The target is kinase-associated protein B from Cohnella.

Target sequence: MSEAKETTDFVKVTYKTGDYVGEVMDRDDRRVLVKVLVVLQHPTQGDLHSTHDPDAVMFHERRALSYTEKVWVPAQTAQPYTGAIPEYRESLRTALSIEMERIDRLKRWSERCMVNLETLRKDYGM

Starting minibinder sequence: SEAEALLESYLAREDEYVNPADPLIDFLYIVVNNPRLLRQAREAVRLAQREYDRLAREDPYFSREEQDEIRQLIRYLRRQA

Predicted structure:
Amino acid sequence: MSEAKETTDFVKVTYKTGDYVGEVMDRDDRRVLVKVLVVLQHPTQGDLHSTHDPDAVMFHERRALSYTEKVWVPAQTAQPYTGAIPEYRESLRTALSIEMERIDRLKRWSERCMVNLETLRKDYGM
Amino acid sequence: SEAEALLESYLAREDEYVNPADPLIDFLYIVVNNPRLLRQAREAVRLAQREYDRLAREDPYFSREEQDEIRQLIRYLRRQA
């Protein structure tokens, strides 16, 4: 019984723009098959090829990977994980809330920037 | 057709991708962003749907996220057809 000496059963991975914790199910030299257990960071919305473009042709609604879903990820994105394994639904709720707050802060910041720039435009006579 | 040749070129390099769905996804992104290929939207939808169905049958790790992304791209193309 040598399972105790192999502690790489869990990895932190990036799949598209989301971050997850999962159990390693298989691997080769270029990719790792991961069973998803935790959402650490909810994926970003919209077109990944035109980041921050509100006019992107396809503004994708992008879901987090589901509990126990198995997906291949590039091997270089997989890092050993030794942290807590919270309940999946709680991790998803938390990750979604954090992402929503991040976007809301950016929205509010952008609105304030526009107010200042409109004032400056008048000051410049433009 | 031009759309068919493009998809075949992406599928021919399948072993360079981590996920079997990735060639189809890349094909779809090229089509939706290229006005010339958008004129072939009906053909692109037919080709994409065929490959989607193959992935659903043959790839045990064809994720919900990949399925949703491809469906959204196909839905957009149908509106252009």
């Amino acid at each position: 019984m040598s399972e105790a000496k192999e502690t790489t059963d869990f990895v932190k991975v990036t799949y598209k723009t989301g971050d997850y914790v999962g159990e390693v199910m298989d691997r080769d030299d270029r990719r790792v098959l991961v069973k998803v257990l935790v959402v650490l960071q909810h994926p970003t919305q919209g077109d990944l090829h035109s980041t921050h473009d509100p006019d992107a042709v396809m503004f994708h609604e992008r879901r987090a990977l589901s509990y126990t879903e198995k997906v291949w990820v590039p091997a270089q994105t997989a890092q050993p994980y030794t942290g807590a394994i919270p309940e999946y639904r709680e991790s998803l709720r938390t990750a979604l809330s954090i992402e929503m707050e991040r976007i809301d802060r950016l929205k509010r910041w952008s609105e304030r920037c526009m107010v200042n720039l409109e004032t400056l435009r008048k000051d410049y006579g433009m | 057709s031009e759309a068919e040749a493009l998809l075949e070129s992406y599928l021919a390099r399948e072993d360079e991708y981590v996920n079997p769905a990735d060639p189809l996804i890349d094909f779809l992104y090229i089509v939706v962003n290229n006005p010339r290929l958008l004129r072939q939207a009906r053909e692109a939808v037919r080709l994409a749907q065929r490959e989607y169905d193959r992935l659903a049958r043959e790839d045990p790790y064809f994720s919900r996220e990949e399925q949703d992304e491809i469906r959204q791209l196909i839905r957009y193309l149908r509106r252009q057809a």

All structures and binding outcomes described here are computational predictions, and none comes from an experiment.

Round 1 makes two substitutions in the binder's helix 4, Q72M and L73Y, and the pair is predicted to be beneficial. Met72 gives up glutamine's hydrogen bond to the backbone of target Glu61, but rests on target Met58 as well as His60. Tyr73 covers target Met58 and His60 as leucine did, and adds hydrogen bonds to target Asp47 and His60. Binder helix 2 also gains contacts, around target His49 and Ser50. This comparison cannot divide the credit, and both substitutions enter the running best.

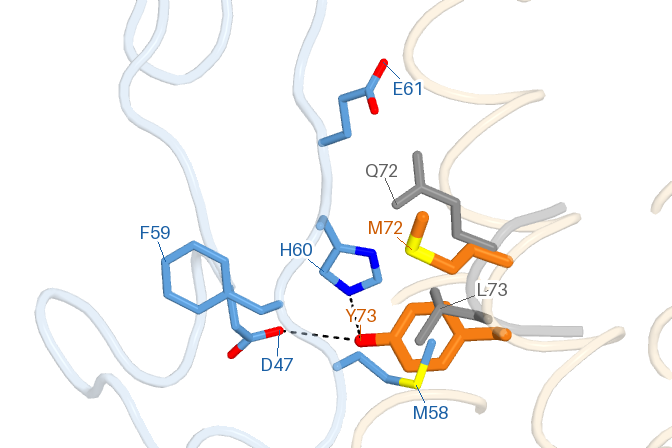
Q72M and L73Y beside target Asp47, Met58, His60 and Glu61, with old side chains in gray, new ones in orange and target residues in blue. The close-ups each come from a single predicted structure, whose polar contacts are dashed; some don't hold up in repeat predictions, and the text doesn't count them.

In round 2, E69Y on the same helix gives a predicted gain. The glutamate formed a salt bridge with target Arg62 but sat near the like charge of target Asp47. Tyrosine hydrogen-bonds to that aspartate and to the backbone of target Leu48, while lying against target Leu48, His60 and Arg62. Replacing repulsion with hydrogen bonding and broader packing probably outweighs the lost salt bridge. Tyr69 is carried forward.

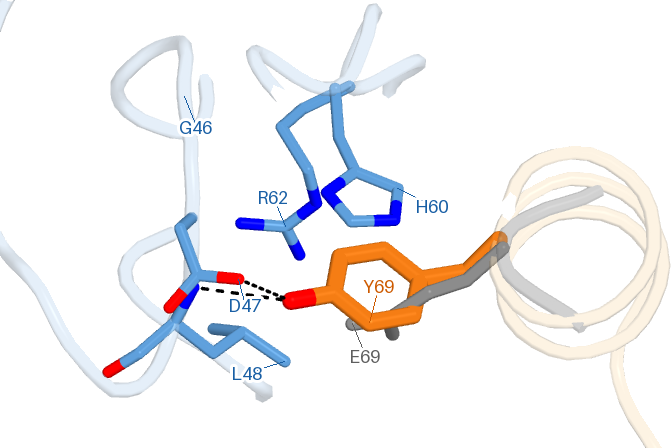
E69Y among target Asp47, Leu48, His60 and Arg62.

Round 3 pairs N33W in helix 2 with Y69T, for a predicted loss. Tryptophan reaches target Ala56 and Val57, where asparagine only grazed the valine. Threonine, however, makes none of the tyrosine's hydrogen bonds and scarcely reaches target His60 and Arg62. The emptied site at binder position 69 is a likely cause, although neither change is isolated, and neither is kept.

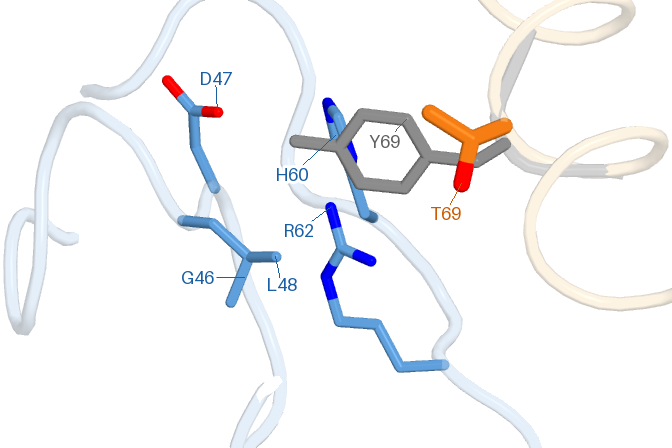
Y69T with target Asp47, Leu48, His60 and Arg62.

Round 4 tests E65W in helix 4, which is predicted to be deleterious. The glutamate paired with target Arg62 and lay against target Arg63. Tryptophan instead contacts target Tyr15, Lys16 and Leu65, and binder Ser63 trades its hydrogen bond to target Tyr15 for one to target Glu69. The new packing apparently cannot replace a negative charge beside the target's arginines, so Glu65 stays.

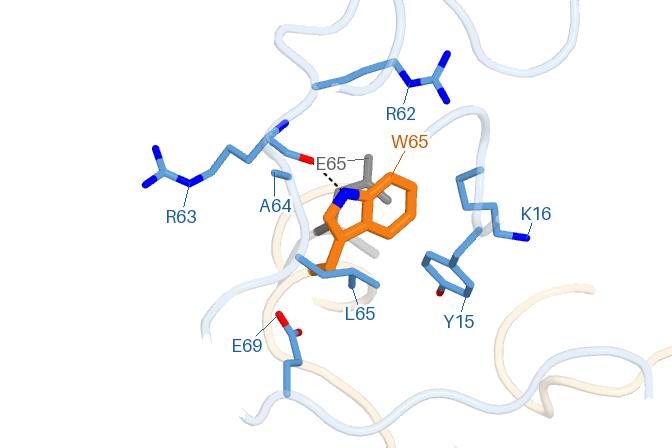
E65W near target Tyr15, Lys16, Arg62, Arg63 and Leu65.

D22W, in helix 2, brings a predicted loss in round 5. The aspartate's salt bridge to target Lys16 gives way to tryptophan packing against that lysine and target Leu48. Binder Tyr69 also loses its backbone hydrogen bond to target His60. Here too, a complementary charge seems worth more than added surface, and the running best is unchanged.

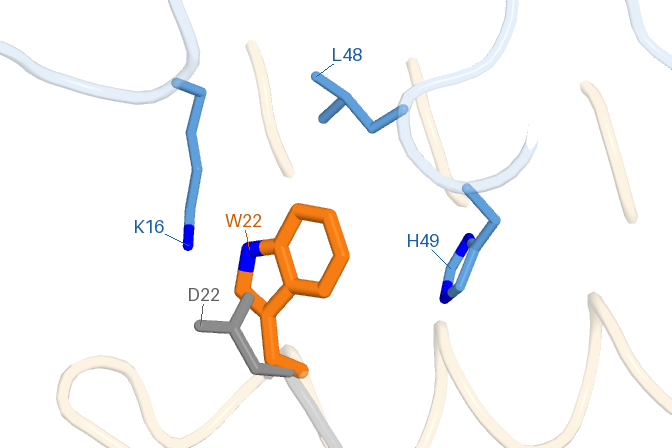
D22W next to target Lys16, Leu48 and His49.

Round 6 introduces R64K and E65K in helix 4, together predicted to be strongly deleterious. Lys64 lacks the backbone hydrogen bond that arginine made to target Glu69. Lys65 finds a salt bridge with that glutamate and a hydrogen bond to target Ser66, but the bridge to target Arg62 is gone, as is the one between binder Asp68 and target Arg63. Reversing a charge beside these arginines is plausibly costly, though R64K may contribute. Both are dropped.

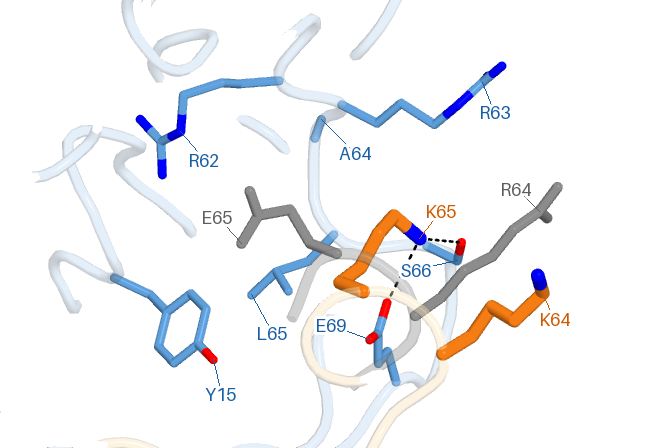
R64K and E65K with target Arg62, Arg63, Ser66 and Glu69.

Round 7 combines D22T and N33E in helix 2, and the result is a predicted loss. Threonine is neutral and only brushes target Lys16, so the salt bridge disappears. Glu33 remains as marginal to target Val57 as asparagine was. Read alongside D22W, this suggests that the charge of binder Asp22 matters, and the running best retains it.

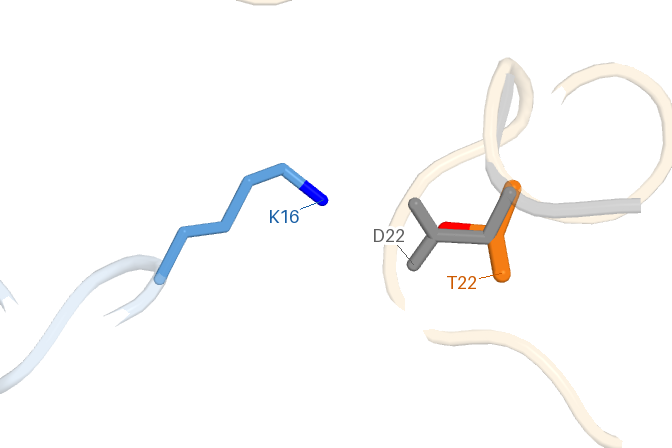
D22T beside target Lys16.

In round 8, Y69I with Y73F is predicted to be deleterious. Isoleucine holds on to target His60 alone, losing the links to target Asp47, Leu48 and Arg62. Phenylalanine preserves the packing against target Met58 and His60 but has no hydroxyl to offer Asp47. That target aspartate thus loses its tyrosine partners, which may explain part of the outcome. The tyrosines stay.

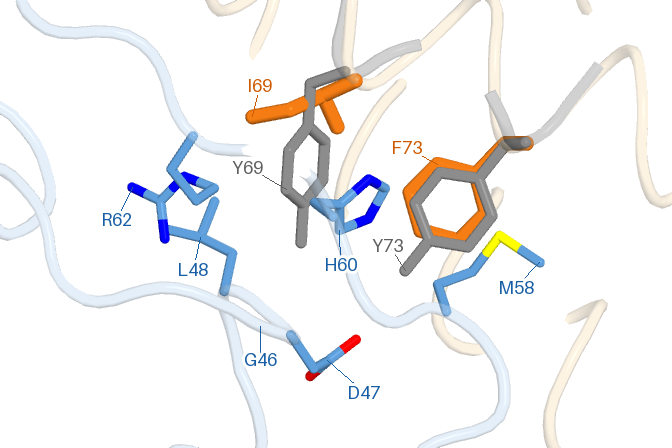
Y69I and Y73F among target Asp47, Leu48, Met58, His60 and Arg62.

Round 9 makes the single substitution N33F, with a large predicted loss. Phenylalanine settles against target Val57, which asparagine hardly reached. One helical turn away, however, binder Tyr29 loses its packing on target Asp47 and its hydrogen bond to target Ser50. The ring may shift helix 2 out of position, but the contacts do not explain why the design with the larger tryptophan suffered less. Asn33 is retained.

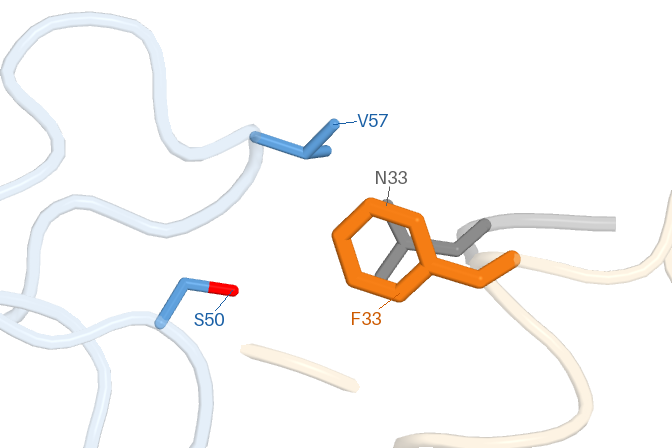
N33F near target Ser50 and Val57.

Round 10 joins V18P, in the loop after helix 1, to Y69E, and the combination is predicted to be deleterious. Proline keeps the backbone hydrogen bond to target Arg31 and the contact with target Trp72, Val73 and Pro74, but no longer packs against Arg31. Binder Glu69 forms salt bridges with target Lys16 and Arg62, while binder Asp22 loses its own bridge to that lysine. Undoing round 2 could account for the result, so the effect of proline is uncertain. Neither is adopted.

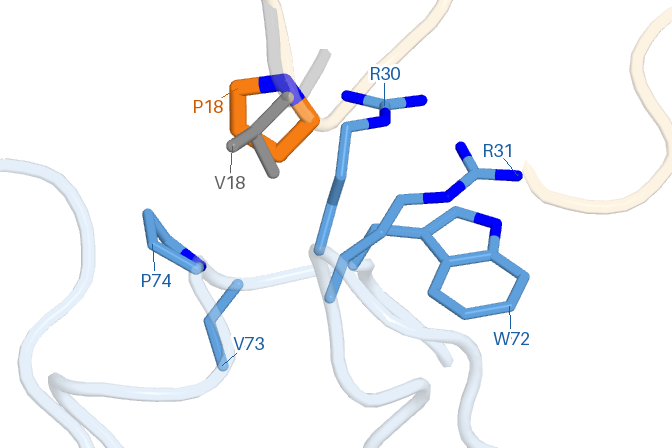
V18P against target Arg31, Trp72, Val73 and Pro74.

In round 11, S63R, in the loop before helix 4, is predicted to be strongly deleterious. Like serine, arginine hydrogen-bonds to target Tyr15, and it adds packing on target Tyr15, Leu65, Glu69 and Val71, plus a salt bridge to that glutamate. Yet binder Arg64 loses its backbone hydrogen bond to target Glu69, and binder Glu65 comes away from target Arg63. A long side chain here probably makes its contacts at its neighbors' expense. Serine remains.

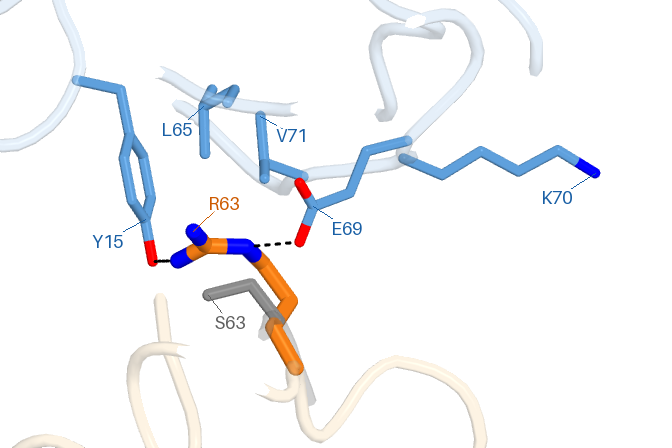
S63R with target Tyr15, Leu65, Glu69 and Val71.

S63Q and Y69F, in round 12, produce a large predicted loss. Glutamine exchanges the hydrogen bond to target Tyr15 for one to the backbone of target Lys70, and lies on target Glu69 and Val71. Phenylalanine still packs against target Leu48, His60 and Arg62, but without the tyrosine's hydrogen bonds. Both a crowded loop and a missing hydroxyl may contribute, and the pair is discarded.

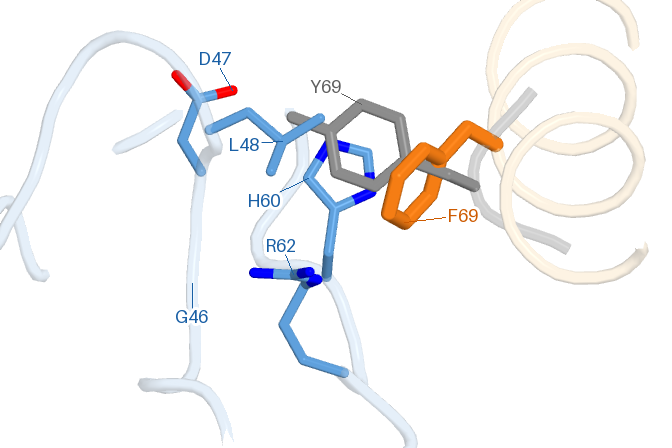
Y69F beside target Asp47, Leu48, His60 and Arg62.

Round 13 tries S63F with M72L, and the predicted loss is large. Phenylalanine leans on target Glu69 and Lys70 but cannot hydrogen-bond to target Tyr15. Leucine largely withdraws from target Met58 and His60, and binder Asp68 loses its salt bridge to target Arg63. The result fits a preference for a small residue at binder position 63, without separating that from the effect of leucine. The running best stands.

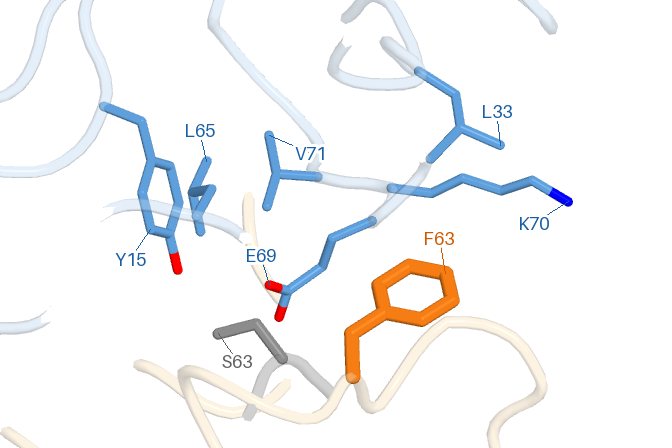
S63F near target Tyr15, Glu69 and Lys70.

Round 14 couples V18L with Y73Q and is predicted to be strongly deleterious. Leucine maintains the backbone hydrogen bond to target Arg31, but packs only on target Pro74, whereas valine also fitted against Arg31, Trp72 and Val73. Gln73 makes just glancing contact with target Asp47 and Met58, in place of the tyrosine's hydrogen bond and ring packing. Separate parts of the interface appear to loosen at once, and neither substitution is kept.

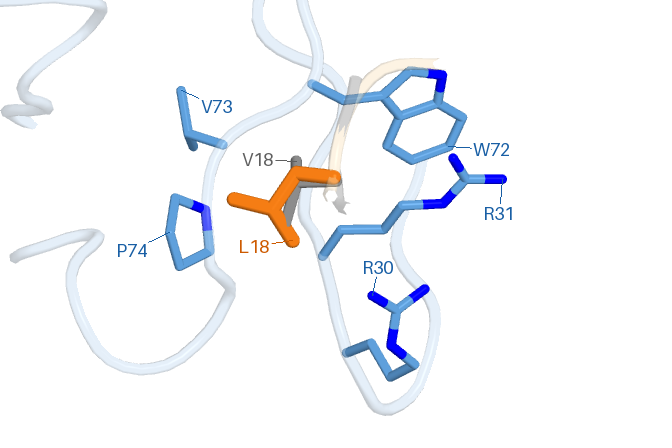
V18L with target Arg31, Trp72, Val73 and Pro74.

In round 15, Y61V and Y73H give a large predicted loss. Binder Tyr61, in the loop before helix 4, spans Leu33, Lys70 and Trp72 on the target's strands, while valine reaches only the lysine. His73 keeps contact with target Met58 but loses target His60 and Asp47. Both replacements seem too short for their sites, though their shares of the loss are unknown. Both tyrosines remain.

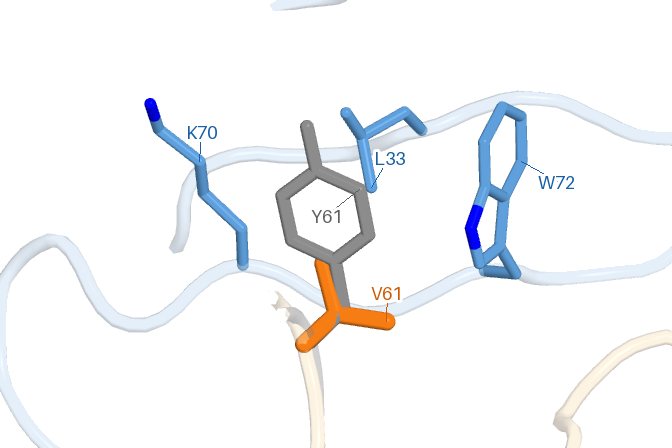
Y61V facing target Leu33, Lys70 and Trp72.

Round 16 makes M72Q, restoring the starting residue, and is predicted to be beneficial. Glutamine gives up methionine's contact with target Met58, stays against target His60 and recovers the hydrogen bond to the backbone of target Glu61. That polar bond appears more useful than the extra hydrophobic contact. By inference, the gain in round 1 came from L73Y, although binder position 69 differed then. Gln72 joins the running best.

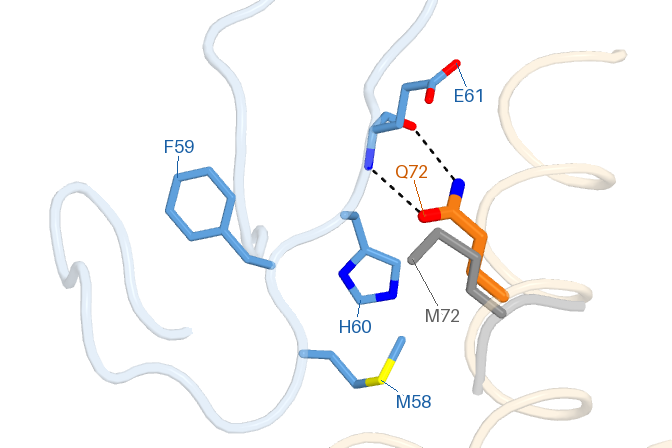
M72Q beside target Met58, His60 and Glu61.

Round 17 places D15L in helix 1 and Y29L in helix 2, a pair predicted to be strongly deleterious. Binder position 15 bonds to target Arg30 through its backbone, and leucine preserves this. Leu29 still touches target His49 but loses the packing on target Asp47 and the hydrogen bond to target Ser50. Binder Tyr69 also loses its bond to Asp47. The contacts point toward Y29L without ruling out a cost from D15L, and both are set aside.

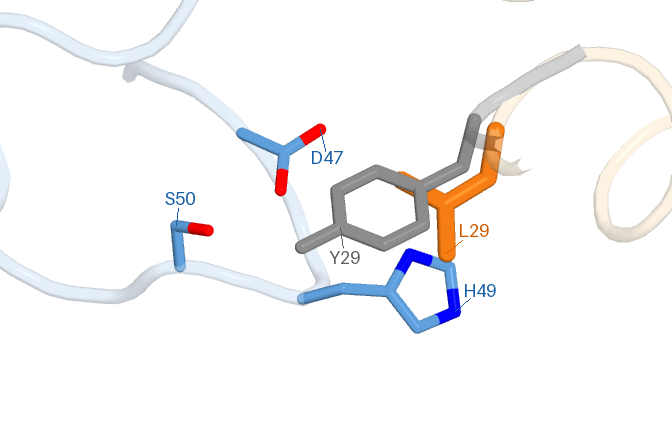
Y29L next to target Asp47, His49 and Ser50.

In round 18, I25T in helix 2 and S63Y lead to a predicted loss. Binder position 25 only skims the target with either side chain. Tyr63 hydrogen-bonds to target Tyr15 and Lys16 and packs broadly nearby, but binder Glu66 stops packing against those same residues. A larger residue at position 63 again seems to displace a neighbor, though I25T could also matter. Neither is carried forward.

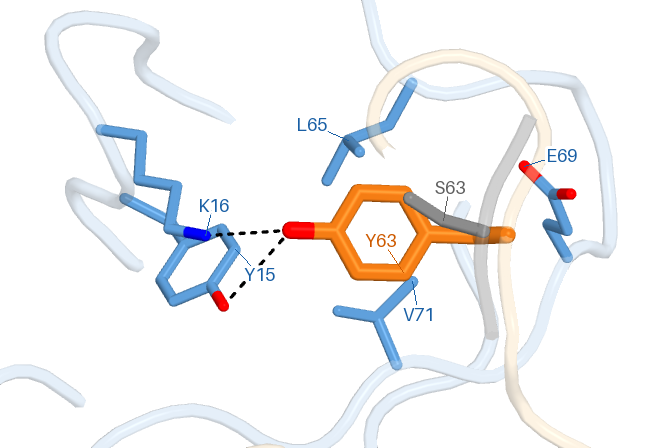
S63Y among target Tyr15, Lys16, Leu65, Glu69 and Val71.

The best design overall is the running best from round 16, which differs from the start by E69Y and L73Y. It represents a large predicted gain over the starting design, and its interface is modelled with confidence.

Final sequence: SEAEALLESYLAREDEYVNPADPLIDFLYIVVNNPRLLRQAREAVRLAQREYDRLAREDPYFSREEQDYIRQYIRYLRRQA

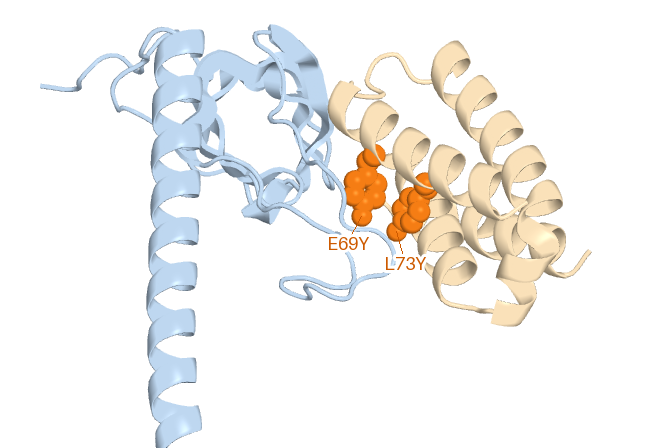
The whole final complex, with the target in pale blue, the binder in pale orange and the E69Y and L73Y side chains as orange spheres.

Against this target, the predictions favor tyrosines at binder positions 69 and 73, where the rings pack around target His60 and the hydroxyls can bond to target Asp47. The evidence is most direct at position 69. Alongside them, glutamine is preferred to methionine at 72, probably for its bond to the target backbone. Acidic residues are favored at binder positions 22 and 65, opposite target Lys16 and Arg62. Paired substitutions suggest, less firmly, keeping binder Tyr29 against the target loop from Asp47 to Ser50, and a compact valine at 18 and a broad tyrosine at 61 against the target's strands.

The predictions disfavor replacing the small Ser63 with a long or aromatic side chain, putting a bulky ring at binder position 33, removing the negative charge at 22 or 65, and trimming the interface tyrosines. Added contact alone is a poor guide: the preferred side chains match the target's local chemistry while leaving their neighbors' interactions largely intact.